User: The target is a DUF7848 domain-containing protein from Streptomycetaceae: MGLTRRYRHMNWTATPDLEPDAPPTLHLFQCNGENEQGILCGQQSAAGEDFEAARGWSFQHLQTNPDHRSYSHVLSRPWRMLPEIEPGPEPIVPLSDTAHG

The starting minibinder has 86 residues: SDAEANERLREVMSQAPGLFLSIYKDPGLSKDEKFARVNRAAAEKEAEYRAILEENFGGEPLKRRLYLITFSEVHQQAMRMVAALQ

Predicted complex (target, then binder):
């Protein structure tokens, strides 16, 4: 478009949210076992940050329900959209460095 | 740390399959009536579930969402069972 103009190009990247105030990844296990009439058990672990604690619940549940062998791992992993800032063209740079498209 | 809240959530969850099964097996209800009754029972139990979640995890919306997903799975399985009726 305009010749000598610099234009900061905004592209987006999705990344796991690593900001200090990001919420934690949370884990929960849910039993997918069914009774003889096909009704889902549906019981679940506590939801929490400790994956092994959530997974550990499934072993305890299995001990009292030995035919309930199928489980879902349900999790929430925070993500963030970040703009990609490309370096600006070099030839006409009266300012600091710059992003480009 | 929130073991008491989790136990209350499990108790509510434990009641839902039986309610859905009683509707599913009722020979006096048409298929459409079974859909409506399962959805109504689910809404009532979900409200109980949400109340416990708000009371105990009001500041933790992502945790509440995970628990609500688990309730939704049981509700949808009951709906699929009704959908499979002749």
């Amino acid at each position: 478009m305009g010749l000598t103009r610099r234009y900061r190009h905004m592209n987006w990247t999705a990344t796991p949210d690593l900001e200090p105030d990001a919420p934690p990844t949370l884990h929960l296990f849910q039993c997918n076992g069914e009774n003889e009439q096909g009704i889902l058990c549906g019981q679940q672990s506590a939801a929490g940050e400790d994956f092994e604690a959530a997974r550990g619940w499934s072993f305890q549940h299995l001990q009292t329900n030995p035919d309930h062998r199928s489980y879902s791992h349900v999790l929430s992993r925070p993500w963030r959209m970040l703009p990609e800032i490309e370096p600006g063209p070099e030839p006409i740079v009266p300012l600091s460095d710059t992003a480009h498209g | 740390s929130d073991a008491e809240a989790n136990e209350r959530l499990r108790e509510v969850m434990s009641q839902a399959p039986g309610l859905f099964l009683s509707i599913y097996k009722d020979p006096g209800l048409s298929k459409d009536e079974k859909f409506a009754r399962v959805n109504r029972a689910a809404a009532e139990k979900e409200a109980e579930y949400r109340a416990i979640l708000e009371e105990n995890f009001g500041g933790e919306p992502l945790k509440r969402r995970l628990y609500l997903i688990t309730f939704s799975e049981v509700h949808q399985q009951a709906m699929r069972m009704v959908a499979a009726l002749q």

Where do they meet?

Expert: Binder helix 3 lies across the target's strands, around L26, L28, Q30 and V74 to S76. Helices 1 and 3 both meet the target loop running from Q37 to A47, and helix 2 contributes a hydrogen bond from Y49 to target Q44. All structures and binding outcomes here are computed predictions, not measurements. Each variant is built on the best design so far, the baseline, and compared with it.

User: Is L66F affinity-enhancing, affinity-reducing or affinity-neutral?

Expert: Affinity-reducing, as predicted. Binder L66, on helix 3, nestles among target L26, L28, V74, L75 and S76. Phenylalanine keeps these and adds H27 and A47, but binder K63, Y67 and T70 each lose some packing, suggesting that the ring displaces its neighbours.

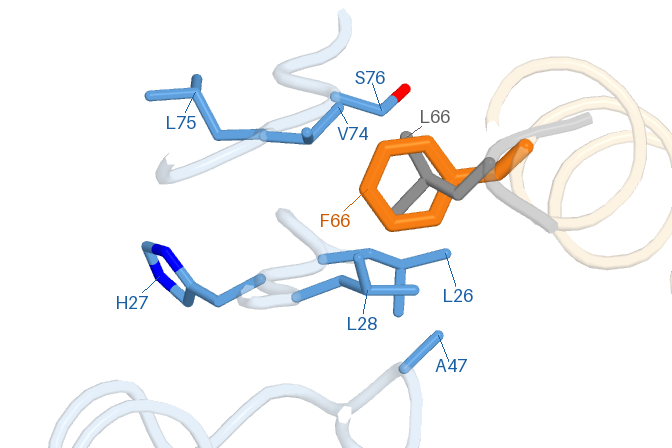
L66F near target L26, L28 and V74, with the old side chain gray, the new one orange and target residues blue. Here and below, any dashes link polar atoms that lie close in one sampled model; only those that persist from model to model count as bonds in the text.

User: How does E73N alter recognition of the target?

Expert: Predicted recognition improves, and E73N joins the baseline. The helix 3 glutamate only grazes target Q30 and L40, whereas asparagine hydrogen-bonds to Q30. A short, neutral amide probably fits here without the cost of partly burying a charge.

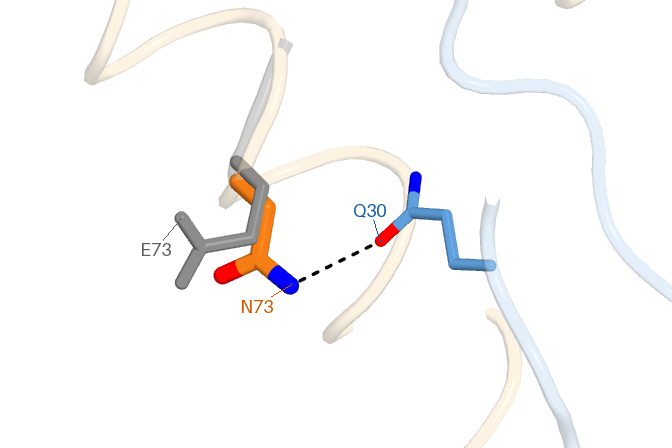
E73N beside target Q30.

User: Is Y67H an upgrade?

Expert: No, a predicted downgrade. On helix 3, tyrosine rests against target L28, Q44, A46 and A47 and hydrogen-bonds to the A47 backbone. Histidine bonds to Q44 instead and loses A46, so the smaller ring seems to span this surface less well.

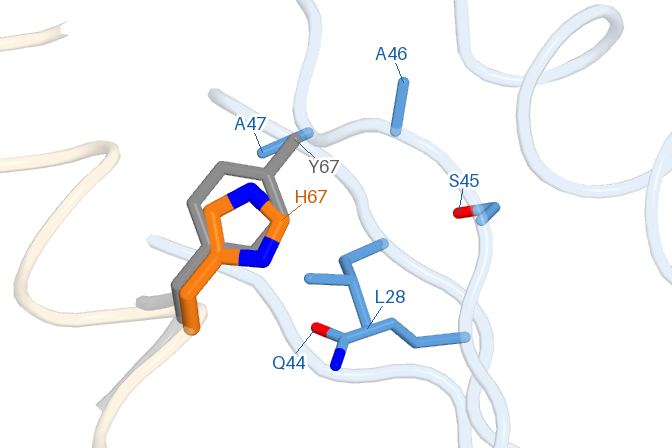
Y67H with target L28, Q44, A46 and A47.

User: Is Y49S with L66M an improvement over the baseline?

Expert: No, it is modelled as a large step backward. Serine gives up the tyrosine's hydrogen bond to target Q44, while methionine leaves target L28 and touches A47 and S76. Helix 1 also loses contacts with target G42 and Q43. Either mutation could be responsible.

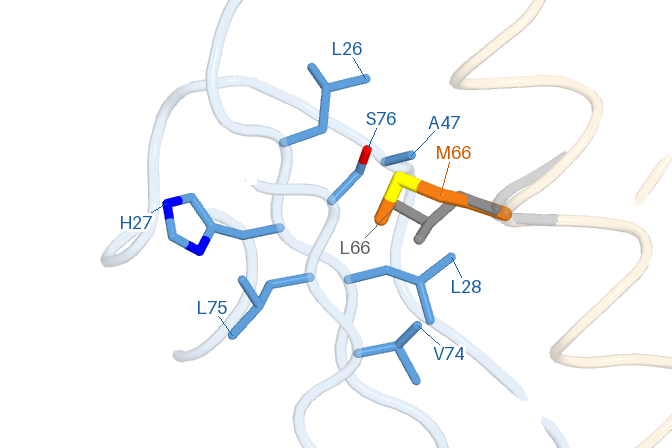
L66M among target L26, L28, A47 and S76.

User: Does L66Q give the target a stronger partner?

Expert: No, a far weaker one is expected. The variant cannot be placed reliably on the target, so its contacts are unknown. A polar amide is probably a poor substitute for leucine against the hydrophobic target residues L26, L28 and V74.

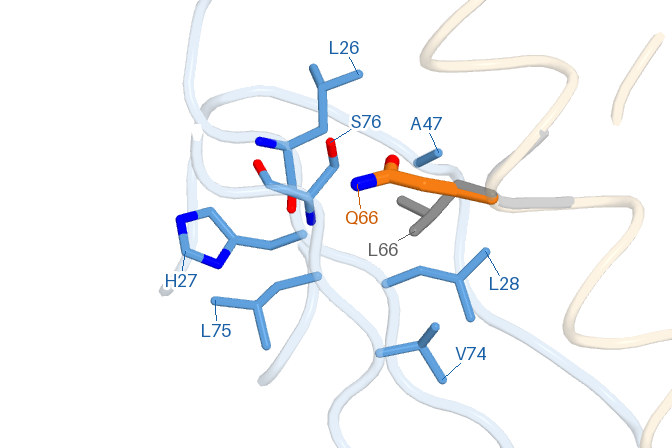
L66Q laid onto the earlier design's pose, near target L26, L28 and V74.

User: Does M13T compromise binding?

Expert: Yes, predicted binding suffers. Both residues touch target G42 from helix 1, so the contacts do not explain the loss. One possibility is that threonine, which branches close to the backbone, suits the helix less well.

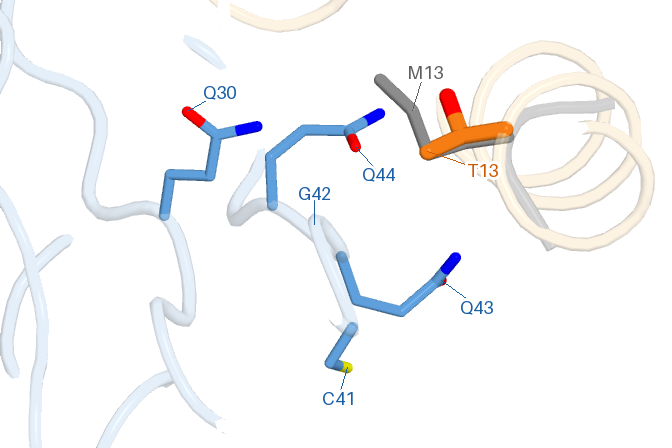
M13T near target G42 and Q43.

User: How would you categorise Y67V?

Expert: As affinity-reducing in the model. Valine only brushes target L28, Q44 and A47 and has no hydroxyl to bond to the A47 backbone. Binder T70 gains a hydrogen bond to target Q44, apparently too little to replace the ring.

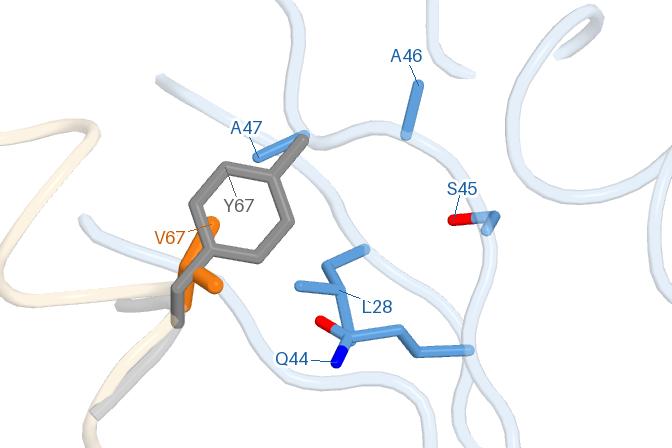
Y67V with target L28, Q44 and A47.

User: How do N6Y and R10Q together alter recognition?

Expert: Predicted recognition is essentially unchanged, so the baseline stays. On helix 1, N6 touches only target A46; tyrosine extends over Q44 and S45 and hydrogen-bonds to W57 and the Q44 backbone. Glutamine trades arginine's packing against target Q43 for a bond to the Q44 backbone. Extra contacts need not bring a gain.

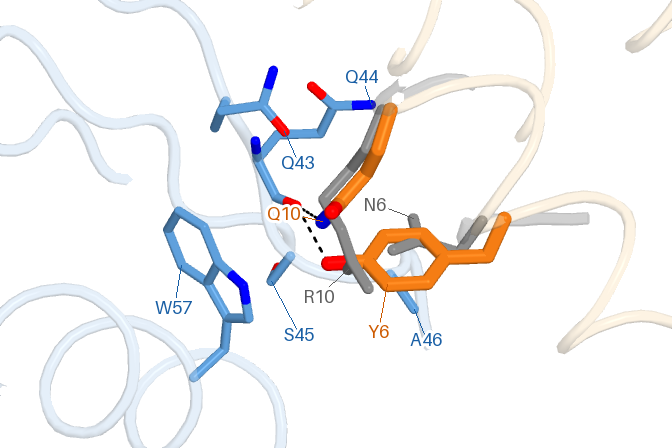
N6Y and R10Q with target Q43, Q44, A46 and W57.

User: Is M13Y an upgrade?

Expert: No, a large predicted downgrade. Tyrosine keeps the contact with target G42, bonds to its backbone and reaches Q44, but binder R10 loses its packing and backbone hydrogen bond with target Q43. The bulky ring may prise that part of helix 1 from the loop.

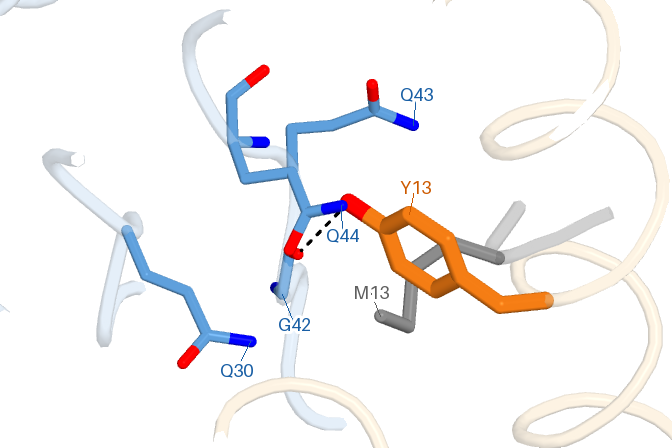
M13Y beside target G42, Q43 and Q44.

User: Is the L21M variant an improvement?

Expert: No, it is computed to be on par and is not kept. This helix 1 side chain moves from target Q37 and I39 to I39 and L40. Binder K25 gains a bond to the target Q37 backbone, while binder P17 and M81 leave I39, seemingly an even trade.

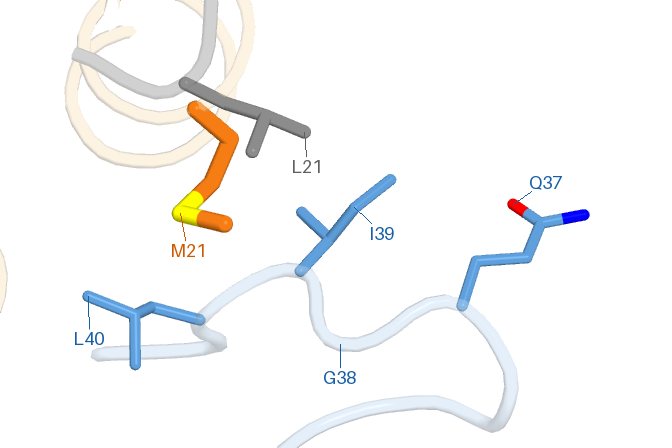
L21M near target Q37, I39 and L40.

User: Does R10S with V74T give the target a stronger partner?

Expert: No, a weaker one is predicted. Serine keeps the backbone hydrogen bond to target Q43 and replaces arginine's packing with a side-chain bond. Binder V74, on helix 3, hardly reaches the target, while threonine bonds to target Q30. These contacts do not explain the decline, and neither mutation is isolated.

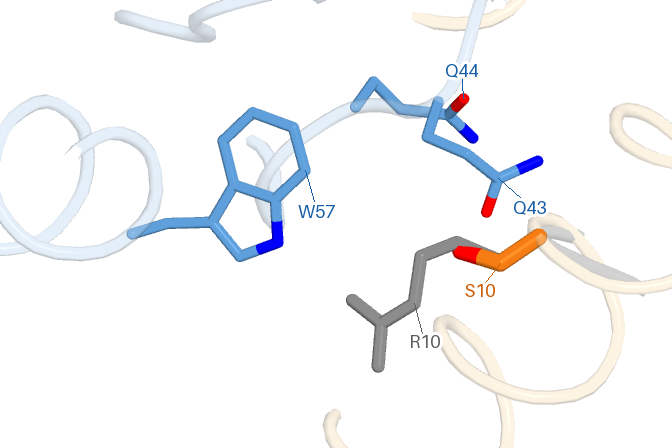
R10S with target Q43, Q44 and W57.

User: Does K63H compromise binding?

Expert: No, predicted binding matches the baseline, which keeps K63. Histidine retains lysine's contact with target A47 and adds L26, suggesting that this helix 3 position has some latitude.

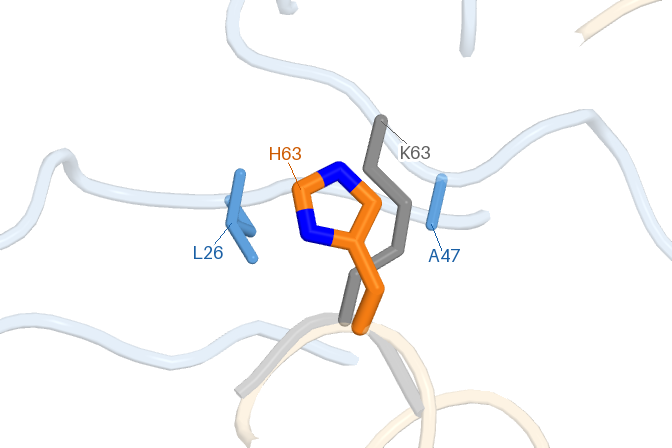
K63H beside target L26 and A47.

User: Which category fits M13E with P17I?

Expert: Strongly affinity-reducing, by prediction. Glutamate still touches target G42, while position 17, also on helix 1, shifts from target I39 to L40. Binder R10 lets go of target Q43, and binder L21 of target Q37. A poorly solvated charge or a shifted helix could be the cause, but the mutations cannot be separated.

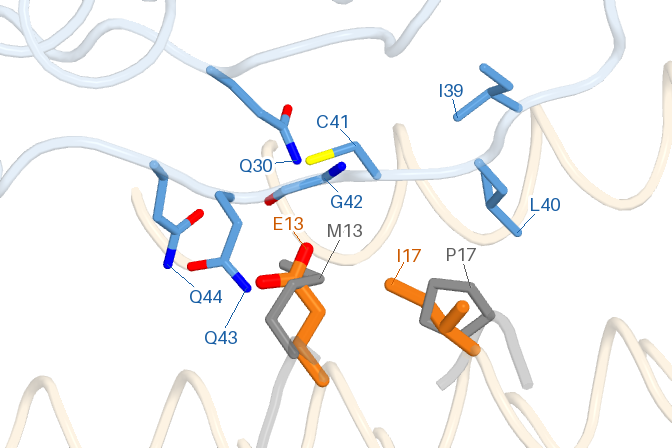
M13E and P17I with target I39, L40, G42 and Q43.

User: How does Y67H with T70A alter recognition?

Expert: Modelled recognition is about the same, and neither is kept. Histidine again bonds to target Q44 instead of A47. On the same helix, alanine loses threonine's packing against target L28 and Q30 but keeps its backbone bond to Q30. Since Y67H alone fares worse, T70A appears to compensate, perhaps by letting the helix settle differently: binder L66 now also reaches target A47 and S76.

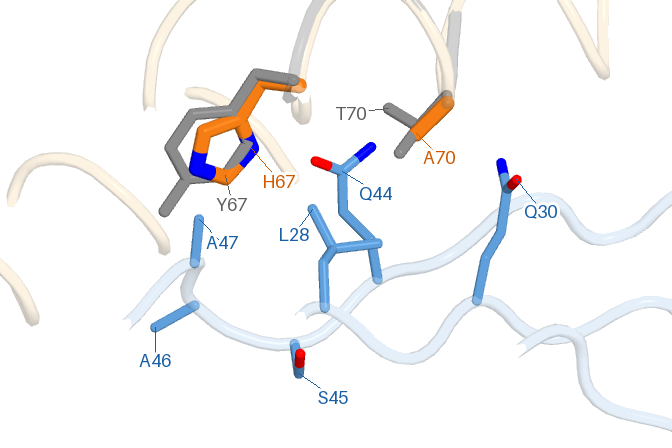
Y67H and T70A with target L28, Q30, Q44 and A47.

User: Is L66Y an upgrade?

Expert: No, a large downgrade is expected. Tyrosine hydrogen-bonds to the backbones of target L26 and S76 but loses leucine's contacts with H27 and L28. Polar bonds seem unable to replace a snug hydrophobic fit here.

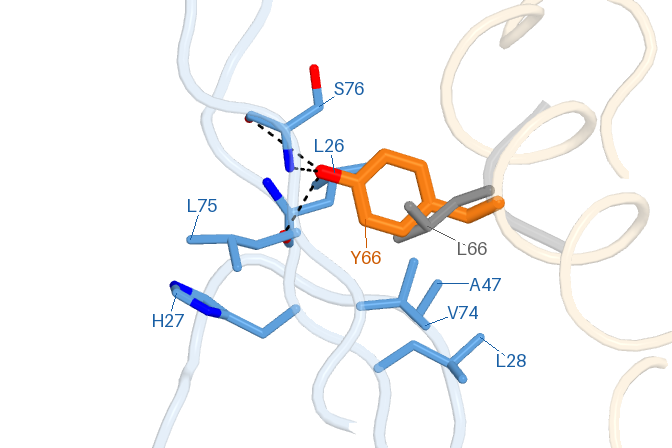
L66Y among target L26, H27, L28 and S76.

User: Is the M81K variant an improvement?

Expert: Yes, a predicted improvement, and it becomes the baseline. Near the end of helix 3, methionine leans on target I39. Lysine instead forms a salt bridge with target E34 and a hydrogen bond to the G38 backbone. Its long chain probably helps by carrying a positive charge to this acidic spot.

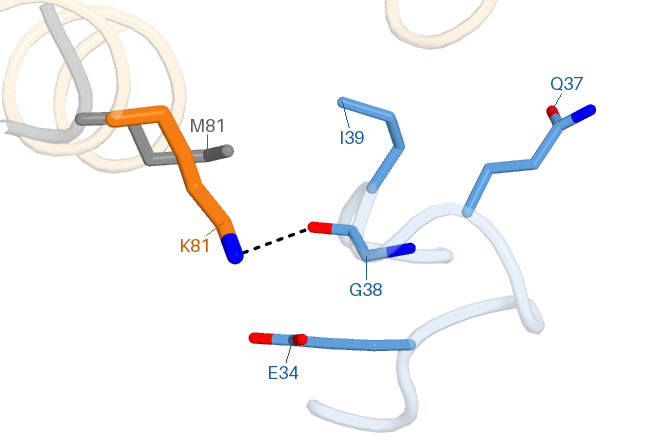
M81K with target E34, G38 and I39.

User: Does R10N with L21A make a stronger partner?

Expert: Yes, a stronger one in the model, and both are carried forward. Asparagine preserves the hydrogen bonds that arginine makes in the current baseline, to target Q43 and the Q44 backbone. Alanine keeps target I39 but leaves Q37. Binder K25 and N6 gain bonds to the backbones of target Q37 and A46 respectively, although binder M13 loses target G42. Smaller side chains may seat helix 1 better, but neither earns the credit alone.

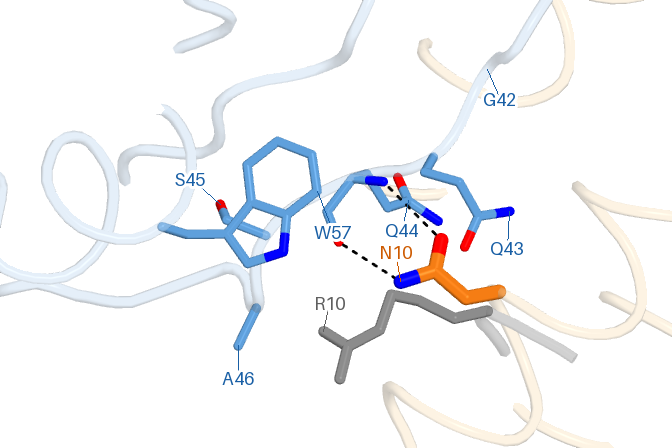
R10N near target Q43, Q44 and A46.

User: Does K81R compromise binding?

Expert: No, it is predicted to match the baseline, so K81 stays. Arginine keeps the salt bridge with target E34 and bonds to the G38 backbone, while binder Q77 loses its bond to E34. The shared positive charge seems to be what matters.

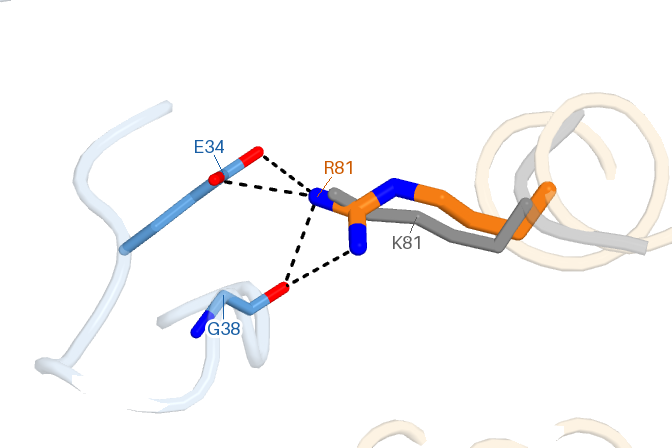
K81R beside target E34 and G38.

User: How would you categorise the binder mutation V74F?

Expert: Affinity-reducing, as computed. Valine touches target L40 in this baseline, and phenylalanine adds G42. However, the hydrogen bonds from binder N73 to target Q30 and from binder Q77 to target E34 disappear, suggesting that the ring disturbs its polar neighbours.

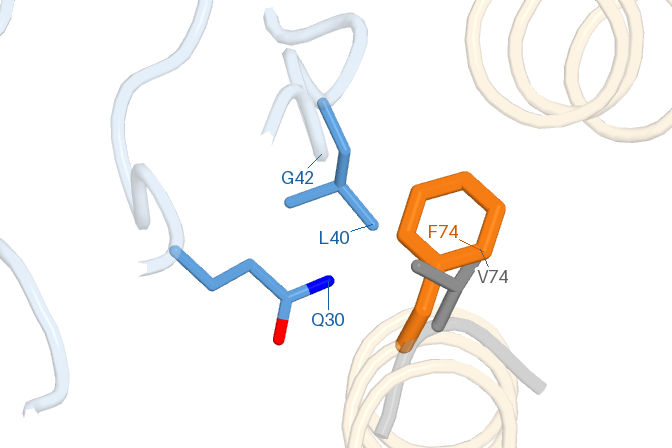
V74F with target Q30, L40 and G42.

User: Which design ranks best overall?

Expert: The one carrying R10N, L21A, E73N and M81K, which is predicted to bind far better than the start: SDAEANERLNEVMSQAPGLFASIYKDPGLSKDEKFARVNRAAAEKEAEYRAILEENFGGEPLKRRLYLITFSNVHQQAMRKVAALQ

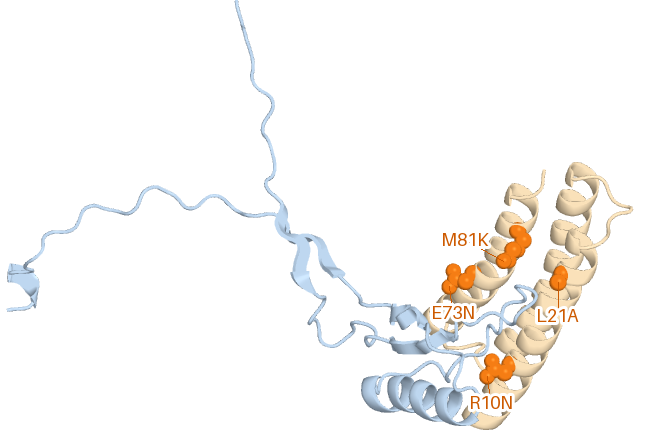
The final complex, with the target pale blue, the binder pale orange and side chains that differ from the start as orange spheres.

User: What does this target want from a binder?

Expert: The predictions favor a hydrophobic core on helix 3, with leucine at 66 against target L26, L28 and V74, and tyrosine at 67 spanning target L28 and the A47 backbone. Around it they favor matched polar groups: a neutral amide at 73 for target Q30, and lysine or arginine at 81 for target E34. Binder Y49 and T70 bond to target Q44, and binder Q77 to target E34, though none is varied alone.

On helix 1, asparagine at 10 paired with alanine at 21 is favored, alongside hydrogen bonds to the target loop's backbone. Methionine fares best at 13, despite lacking a steady contact in the final design, while position 63 accepts lysine or histidine.

The predictions argue against aromatic or polar residues at binder position 66, bulky rings at 13 or 74, and shrinking 67 on its own. A new contact often fails to pay when neighbouring residues lose theirs.